# Designing a helical binder for a DUF3231 family protein

A tyrosine sits among methionine, isoleucine and leucine side chains on the helical surface of the target, a DUF3231 family protein from Bacillaceae (the sequence may be one domain of it). A 94-residue minibinder is modelled against this surface. All structures here are computed, as is every verdict on whether binding rises, falls or holds; nothing is measured.

Target: MSNPFEAVWNTLKTLVDKEPKSPLHVGEVMSIWTYLAMIDEAIRYEEVGLNTTTDNEVKELLIDAKKICESQSQRLSDFMNLIS

Starting binder: NRKKKDDDDDDADDRRRELREALEEAFNPDVREELERLREILGRAYRRESKEDGDNPGYRRLIRRLIEILDRLIAGFEVAREAAYRLVERMFRE

Each design makes one change to the reference, the best binder so far. Changed residues always belong to the binder.

## Around the target's Tyr35

Leu73Phe replaces a leucine that packs against the target's Tyr35, Met38 and Ile39 and makes a backbone hydrogen bond to Tyr35. Would you rate it positive, negative or null for affinity?

Result: Negative, by prediction. The binder can no longer be placed with confidence, perhaps because a rigid ring is too bulky for the leucine's space.

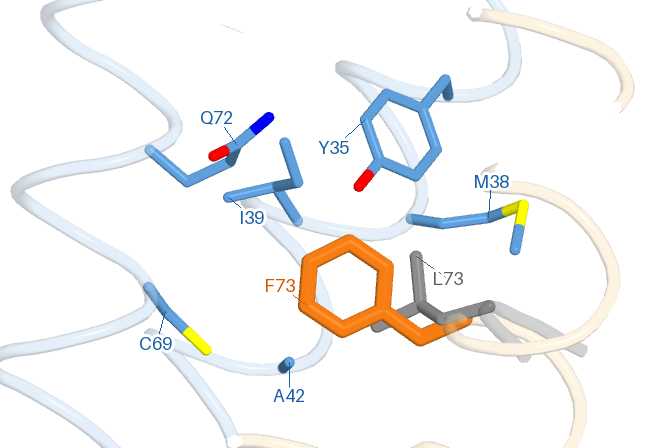
Leu73Phe near Tyr35, Met38 and Ile39, with the old side chain gray, the new one orange and the target's residues blue. Only one of the repeated predictions is pictured each time, with dashes for its possible hydrogen bonds; only those that persist from model to model count as bonds in the text.

Phe77Tyr adds a hydroxyl to a ring that only grazes the target's Tyr35. Does it make a weaker binder?

Result: Not weaker, just about equivalent in the model. Contact remains marginal, so the hydroxyl probably has little to influence.

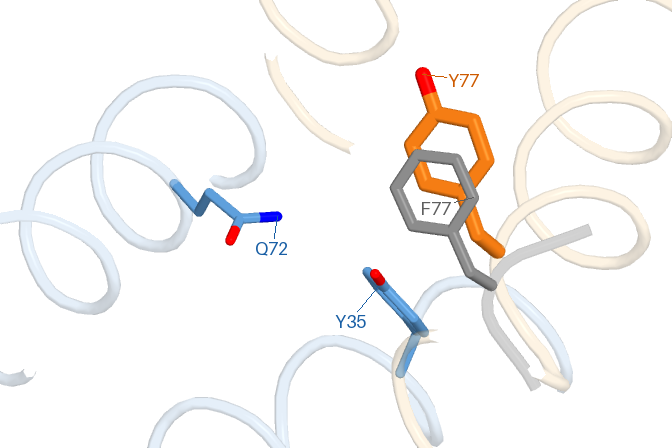
Phe77Tyr beside the target's Tyr35 and Gln72.

Phe27Ala removes a ring that rests on the target's Tyr35 and Leu76. Would it compromise the binder's hold?

Result: Yes, a looser hold is predicted. Alanine makes no lasting contact, while the binder's Leu73 loses its hydrogen bond and Ala84 leaves the target's Ile32. The ring seems to help seat its neighbors.

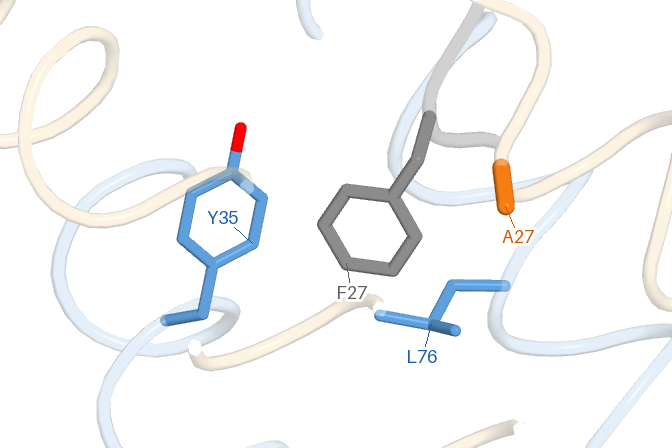
Phe27Ala facing the target's Tyr35 and Leu76.

Ala84Arg alters a small residue tucked against the target's Ile32 and Phe79. Is that positive, negative or null?

Result: Strongly negative in the prediction. No reliable arrangement of the complex emerges. This hydrophobic spot likely has neither room for arginine nor a partner for its charge.

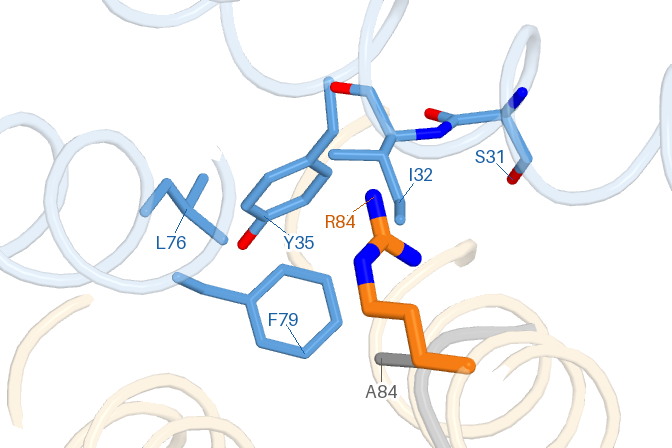
Ala84Arg among the target's Ile32, Tyr35 and Phe79.

## The target's Arg75, Tyr45 and Ile68

Glu25Gln neutralizes a side chain lying along the target's Arg75. Might this weaken binding?

Result: Predicted binding is much the same. Glutamine still lies against Arg75, suggesting that the charge is dispensable here if the length is kept.

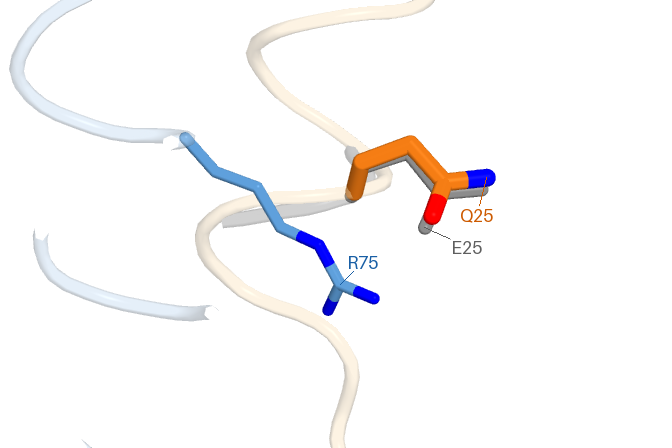
Glu25Gln next to the target's Arg75.

Ile69Leu moves a branch in a side chain touching the target's Glu41, Ala42 and Tyr45. Would the grip suffer?

Result: Unlikely; the modelled grip stays about the same. Leucine keeps those partners, presumably because it offers equal hydrophobic bulk.

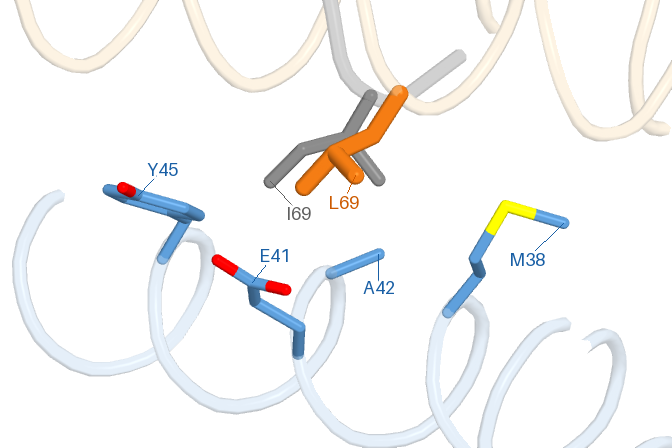
Ile69Leu against the target's Glu41, Ala42 and Tyr45.

Leu62Met swaps a leucine that covers the target's Tyr45, Val48 and Gly49. How would you rate it for affinity?

Result: Null, most likely, according to the model. Methionine keeps Tyr45 and Gly49 and trades Val48 for the target's own Leu62, apparently an even exchange.

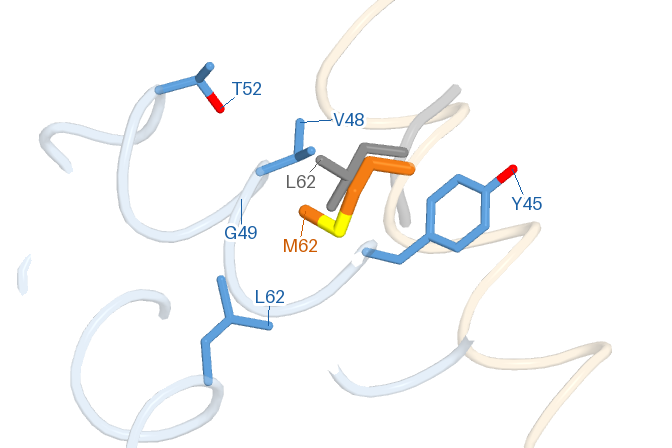
Leu62Met near the target's Tyr45, Val48, Gly49 and Leu62.

Glu34Lys reverses the charge of a residue resting on the target's Ile68. Is the binder weaker for it?

Result: Not weaker; predicted to be stronger, in fact, and this design becomes the reference. Lysine stays on Ile68 and the binder's Leu38 joins it, although Leu73 loses its backbone hydrogen bond. Lysine forms no salt bridge, but its charge may suit a target that is acidic overall.

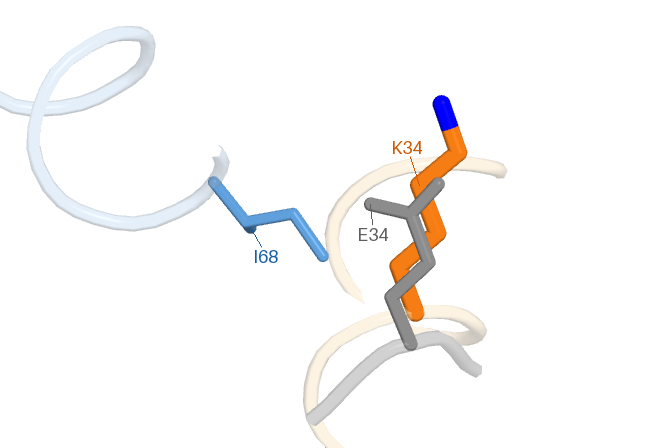
Glu34Lys beside the target's Ile68.

## The target's Tyr35 and C-terminal helix

With Lys34 in place, Phe77 brushes the target's Tyr35 and Gln72. Would Phe77Tyr compromise the hold in this setting?

Result: Unlikely; the computed hold is about level. Tyrosine now packs against Tyr35, but the position appears to accept either ring.

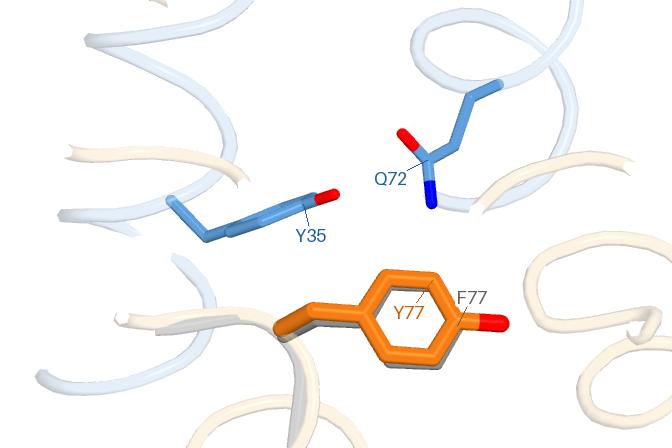
Phe77Tyr in the Lys34 binder, with the target's Tyr35 and Gln72.

Arg15His replaces an arginine that hydrogen-bonds to the backbone of the target's Leu82. Positive, negative or null?

Result: Negative, the model suggests. Histidine scarcely reaches Leu82, and the bond is gone, though the binder's Phe27 regains contact with the target's Tyr35. Arginine's length and positive charge probably suit the carbonyls exposed where a helix ends.

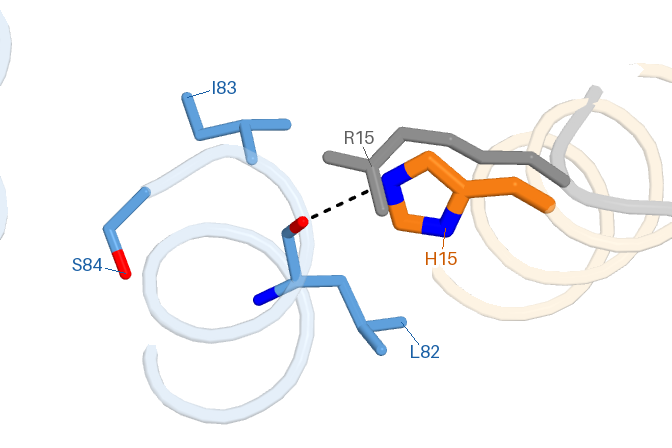
Arg15His near the target's Leu82, Ile83 and Ser84.

Phe27Pro puts proline in place of a ring that, in this reference, packs against the target's Leu76. Should we expect a weaker binder?

Result: Yes, much weaker by prediction, with no trustworthy placement on the target. Like alanine, proline gives up the ring, and lacking a backbone NH it may also distort the binder's first helix.

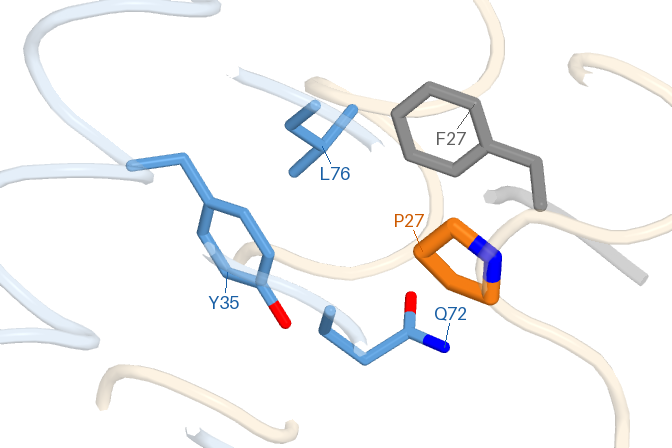
Phe27Pro with the target's Tyr35, Gln72 and Leu76.

Glu25Asp shortens a residue that now both packs against the target's Arg75 and forms a salt bridge with it. Would that loosen the hold?

Result: Yes, the modelled hold loosens. Aspartate hardly touches Arg75, and the binder's Leu19 leaves the target's Phe79, although Phe27 returns to Tyr35. Since glutamine is tolerated in the starting binder, reach seems to matter more than charge.

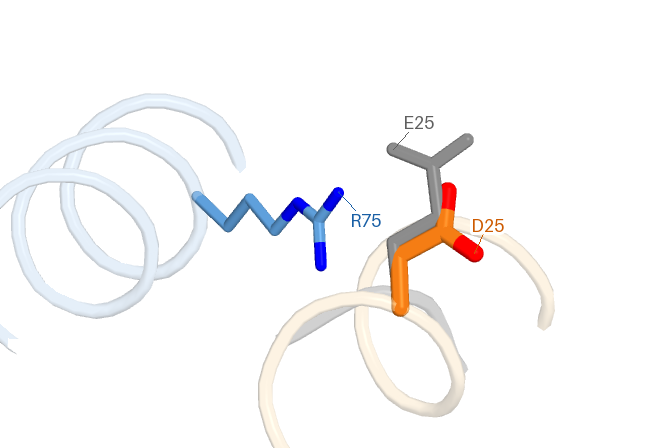
Glu25Asp facing the target's Arg75.

## Along the binder's second and third helices

Leu38Met exchanges a leucine lying on the target's Ala65 and Ile68. Is it positive, negative or null for affinity?

Result: Null, as computed. Methionine also reaches the target's Leu61 and Asp64, and the binder's Phe27 meets Tyr35, but its Tyr59 slips off the target's Val58. The gains and the loss may cancel.

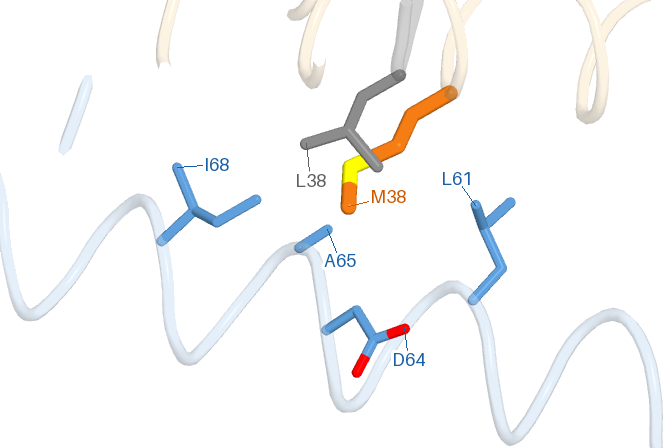
Leu38Met along the target's Leu61, Asp64, Ala65 and Ile68.

Leu66Gln makes polar a residue seated on the target's Ala42, Tyr45 and Glu46. Does binding weaken?

Result: Yes, it is predicted to weaken. Glutamine keeps Tyr45 and hydrogen-bonds to Glu46 but leaves Ala42, and the binder's Arg65 loses its salt bridge to the target's Glu41. The new bond likely cannot repay the lost hydrophobic packing.

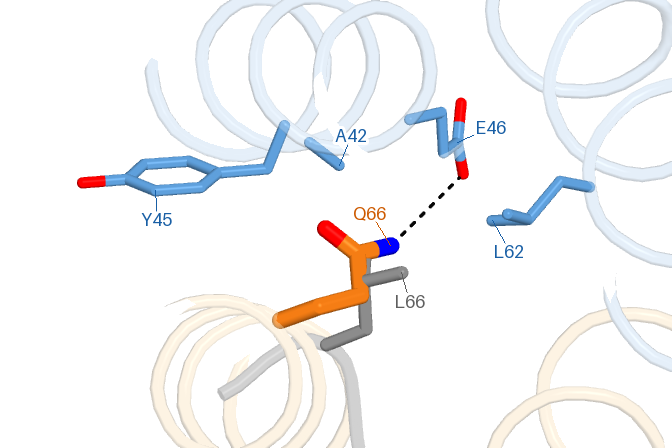
Leu66Gln over the target's Ala42, Tyr45 and Glu46.

Gly76Asp adds a side chain where glycine just skims the target's Tyr35. Would the hold be compromised?

Result: Yes, in the model. Aspartate packs against Tyr35 and the binder's Leu73 recovers its hydrogen bond, while Arg90 leaves the target's His25. These contacts do not readily explain the decline; holding a charge against a hydrophobic surface may be the cost.

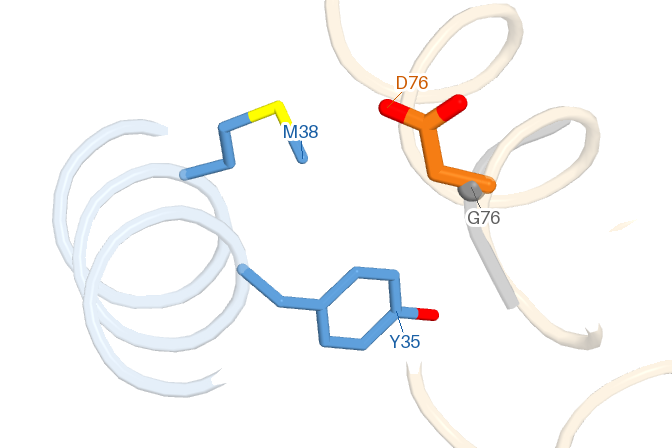
Gly76Asp near the target's Tyr35 and Met38.

Ile41Arg puts a long, charged side chain where isoleucine touches the target's Leu61. How would you rate this one?

Result: Positive, by prediction, so the new reference carries Lys34 and Arg41. Arginine keeps the Leu61 contact. The binder's Phe27 and Leu73 regain their packing and hydrogen bond, respectively, with the target's Tyr35, and Tyr59 shifts from the target's Val58 to Thr52. The binder's Leu62 loses Gly49 and its Arg65 loses the salt bridge. Arginine may benefit from the target's nearby Glu57, though it forms no direct bridge.

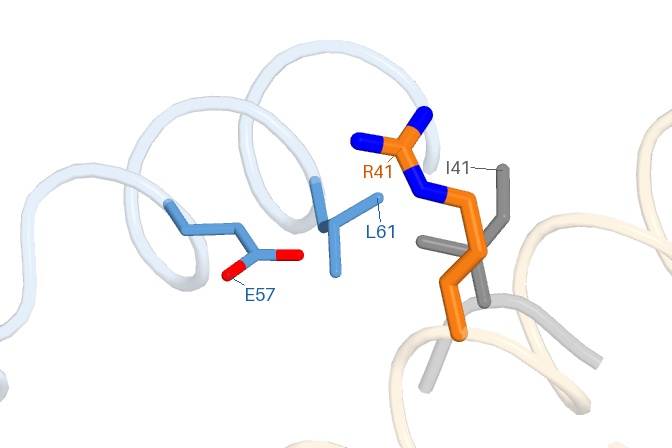
Ile41Arg beside the target's Glu57 and Leu61.

## From the target's Gln72 to Ile83

Leu19Met replaces a leucine nestled against the target's Phe79, Leu82 and Ile83. Would you expect a weaker binder?

Result: Not weaker; the computed binding is stronger, and Met19 joins the reference. Methionine keeps the same partners. The binder's Leu87 gains Phe79, its Leu62 regains Gly49, and Ala22 takes over from Ala26 against the target's Arg75. A flexible, unbranched chain may let the helices settle together better.

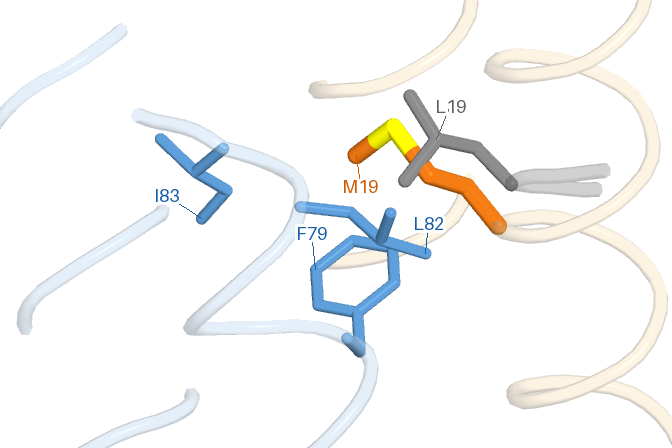
Leu19Met against the target's Phe79, Leu82 and Ile83.

Met91Leu makes the opposite swap at a residue touching the target's Ile83. Is the hold at risk?

Result: Probably not; the predicted hold is about unchanged. Leucine also meets Ile83, so either hydrophobic side chain seems adequate.

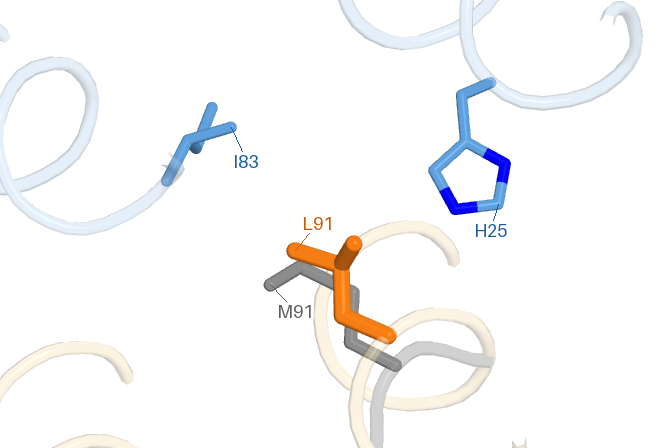
Met91Leu near the target's His25 and Ile83.

Ala26Gln enlarges a residue that packs against the target's Leu76 and hydrogen-bonds through its backbone to Gln72. Positive, negative or null?

Result: Negative, and by a wide predicted margin. Glutamine adds hydrogen bonds to Gln72 and the Leu76 backbone and packs against Gln72 and Arg75. Yet the binder's Met19, Ala22 and Phe27 lose the target's Phe79, Arg75 and Leu76, respectively. The larger side chain probably props the helices apart.

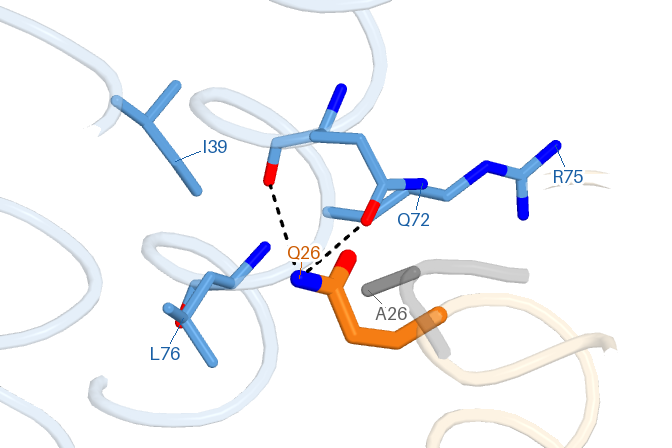
Ala26Gln among the target's Gln72, Arg75 and Leu76.

## What this target wants

The best design combines Leu19Met, Glu34Lys and Ile41Arg. It is predicted to bind far better than the starting binder, with a confidently modelled interface.

Final binder: NRKKKDDDDDDADDRRREMREALEEAFNPDVREKLERLRERLGRAYRRESKEDGDNPGYRRLIRRLIEILDRLIAGFEVAREAAYRLVERMFRE

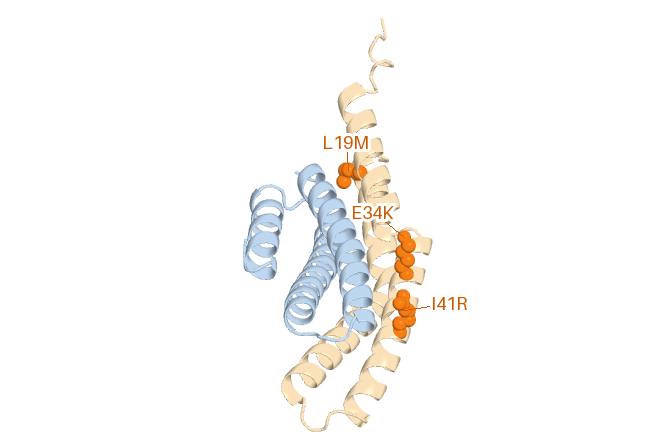
The final complex, with the target pale blue, the binder pale orange and the side chains that differ from the start as orange spheres.

The predictions favor a hydrophobic center, with the binder's Phe27 and Leu73 around the target's Tyr35, Leu66 on Ala42 and Tyr45, and Met19 against Phe79, Leu82 and Ile83. They favor keeping binder positions 26 and 84 as alanine and 76 as glycine.

Toward the edges, they favor long side chains: Arg15 reaching the end of the target's last helix, glutamate or glutamine at 25 along the target's Arg75, and positively charged Lys34 and Arg41 on the target's Ile68 and Leu61. Binder positions 38, 62, 69, 77 and 91 tolerate the conservative swaps tried.

The models argue against extra bulk at 26, 73 or 84, losing the ring at 27, shortening 15 or 25, and polar replacements at 66 or 76. An added hydrogen bond is not expected to help if it costs the packing around it.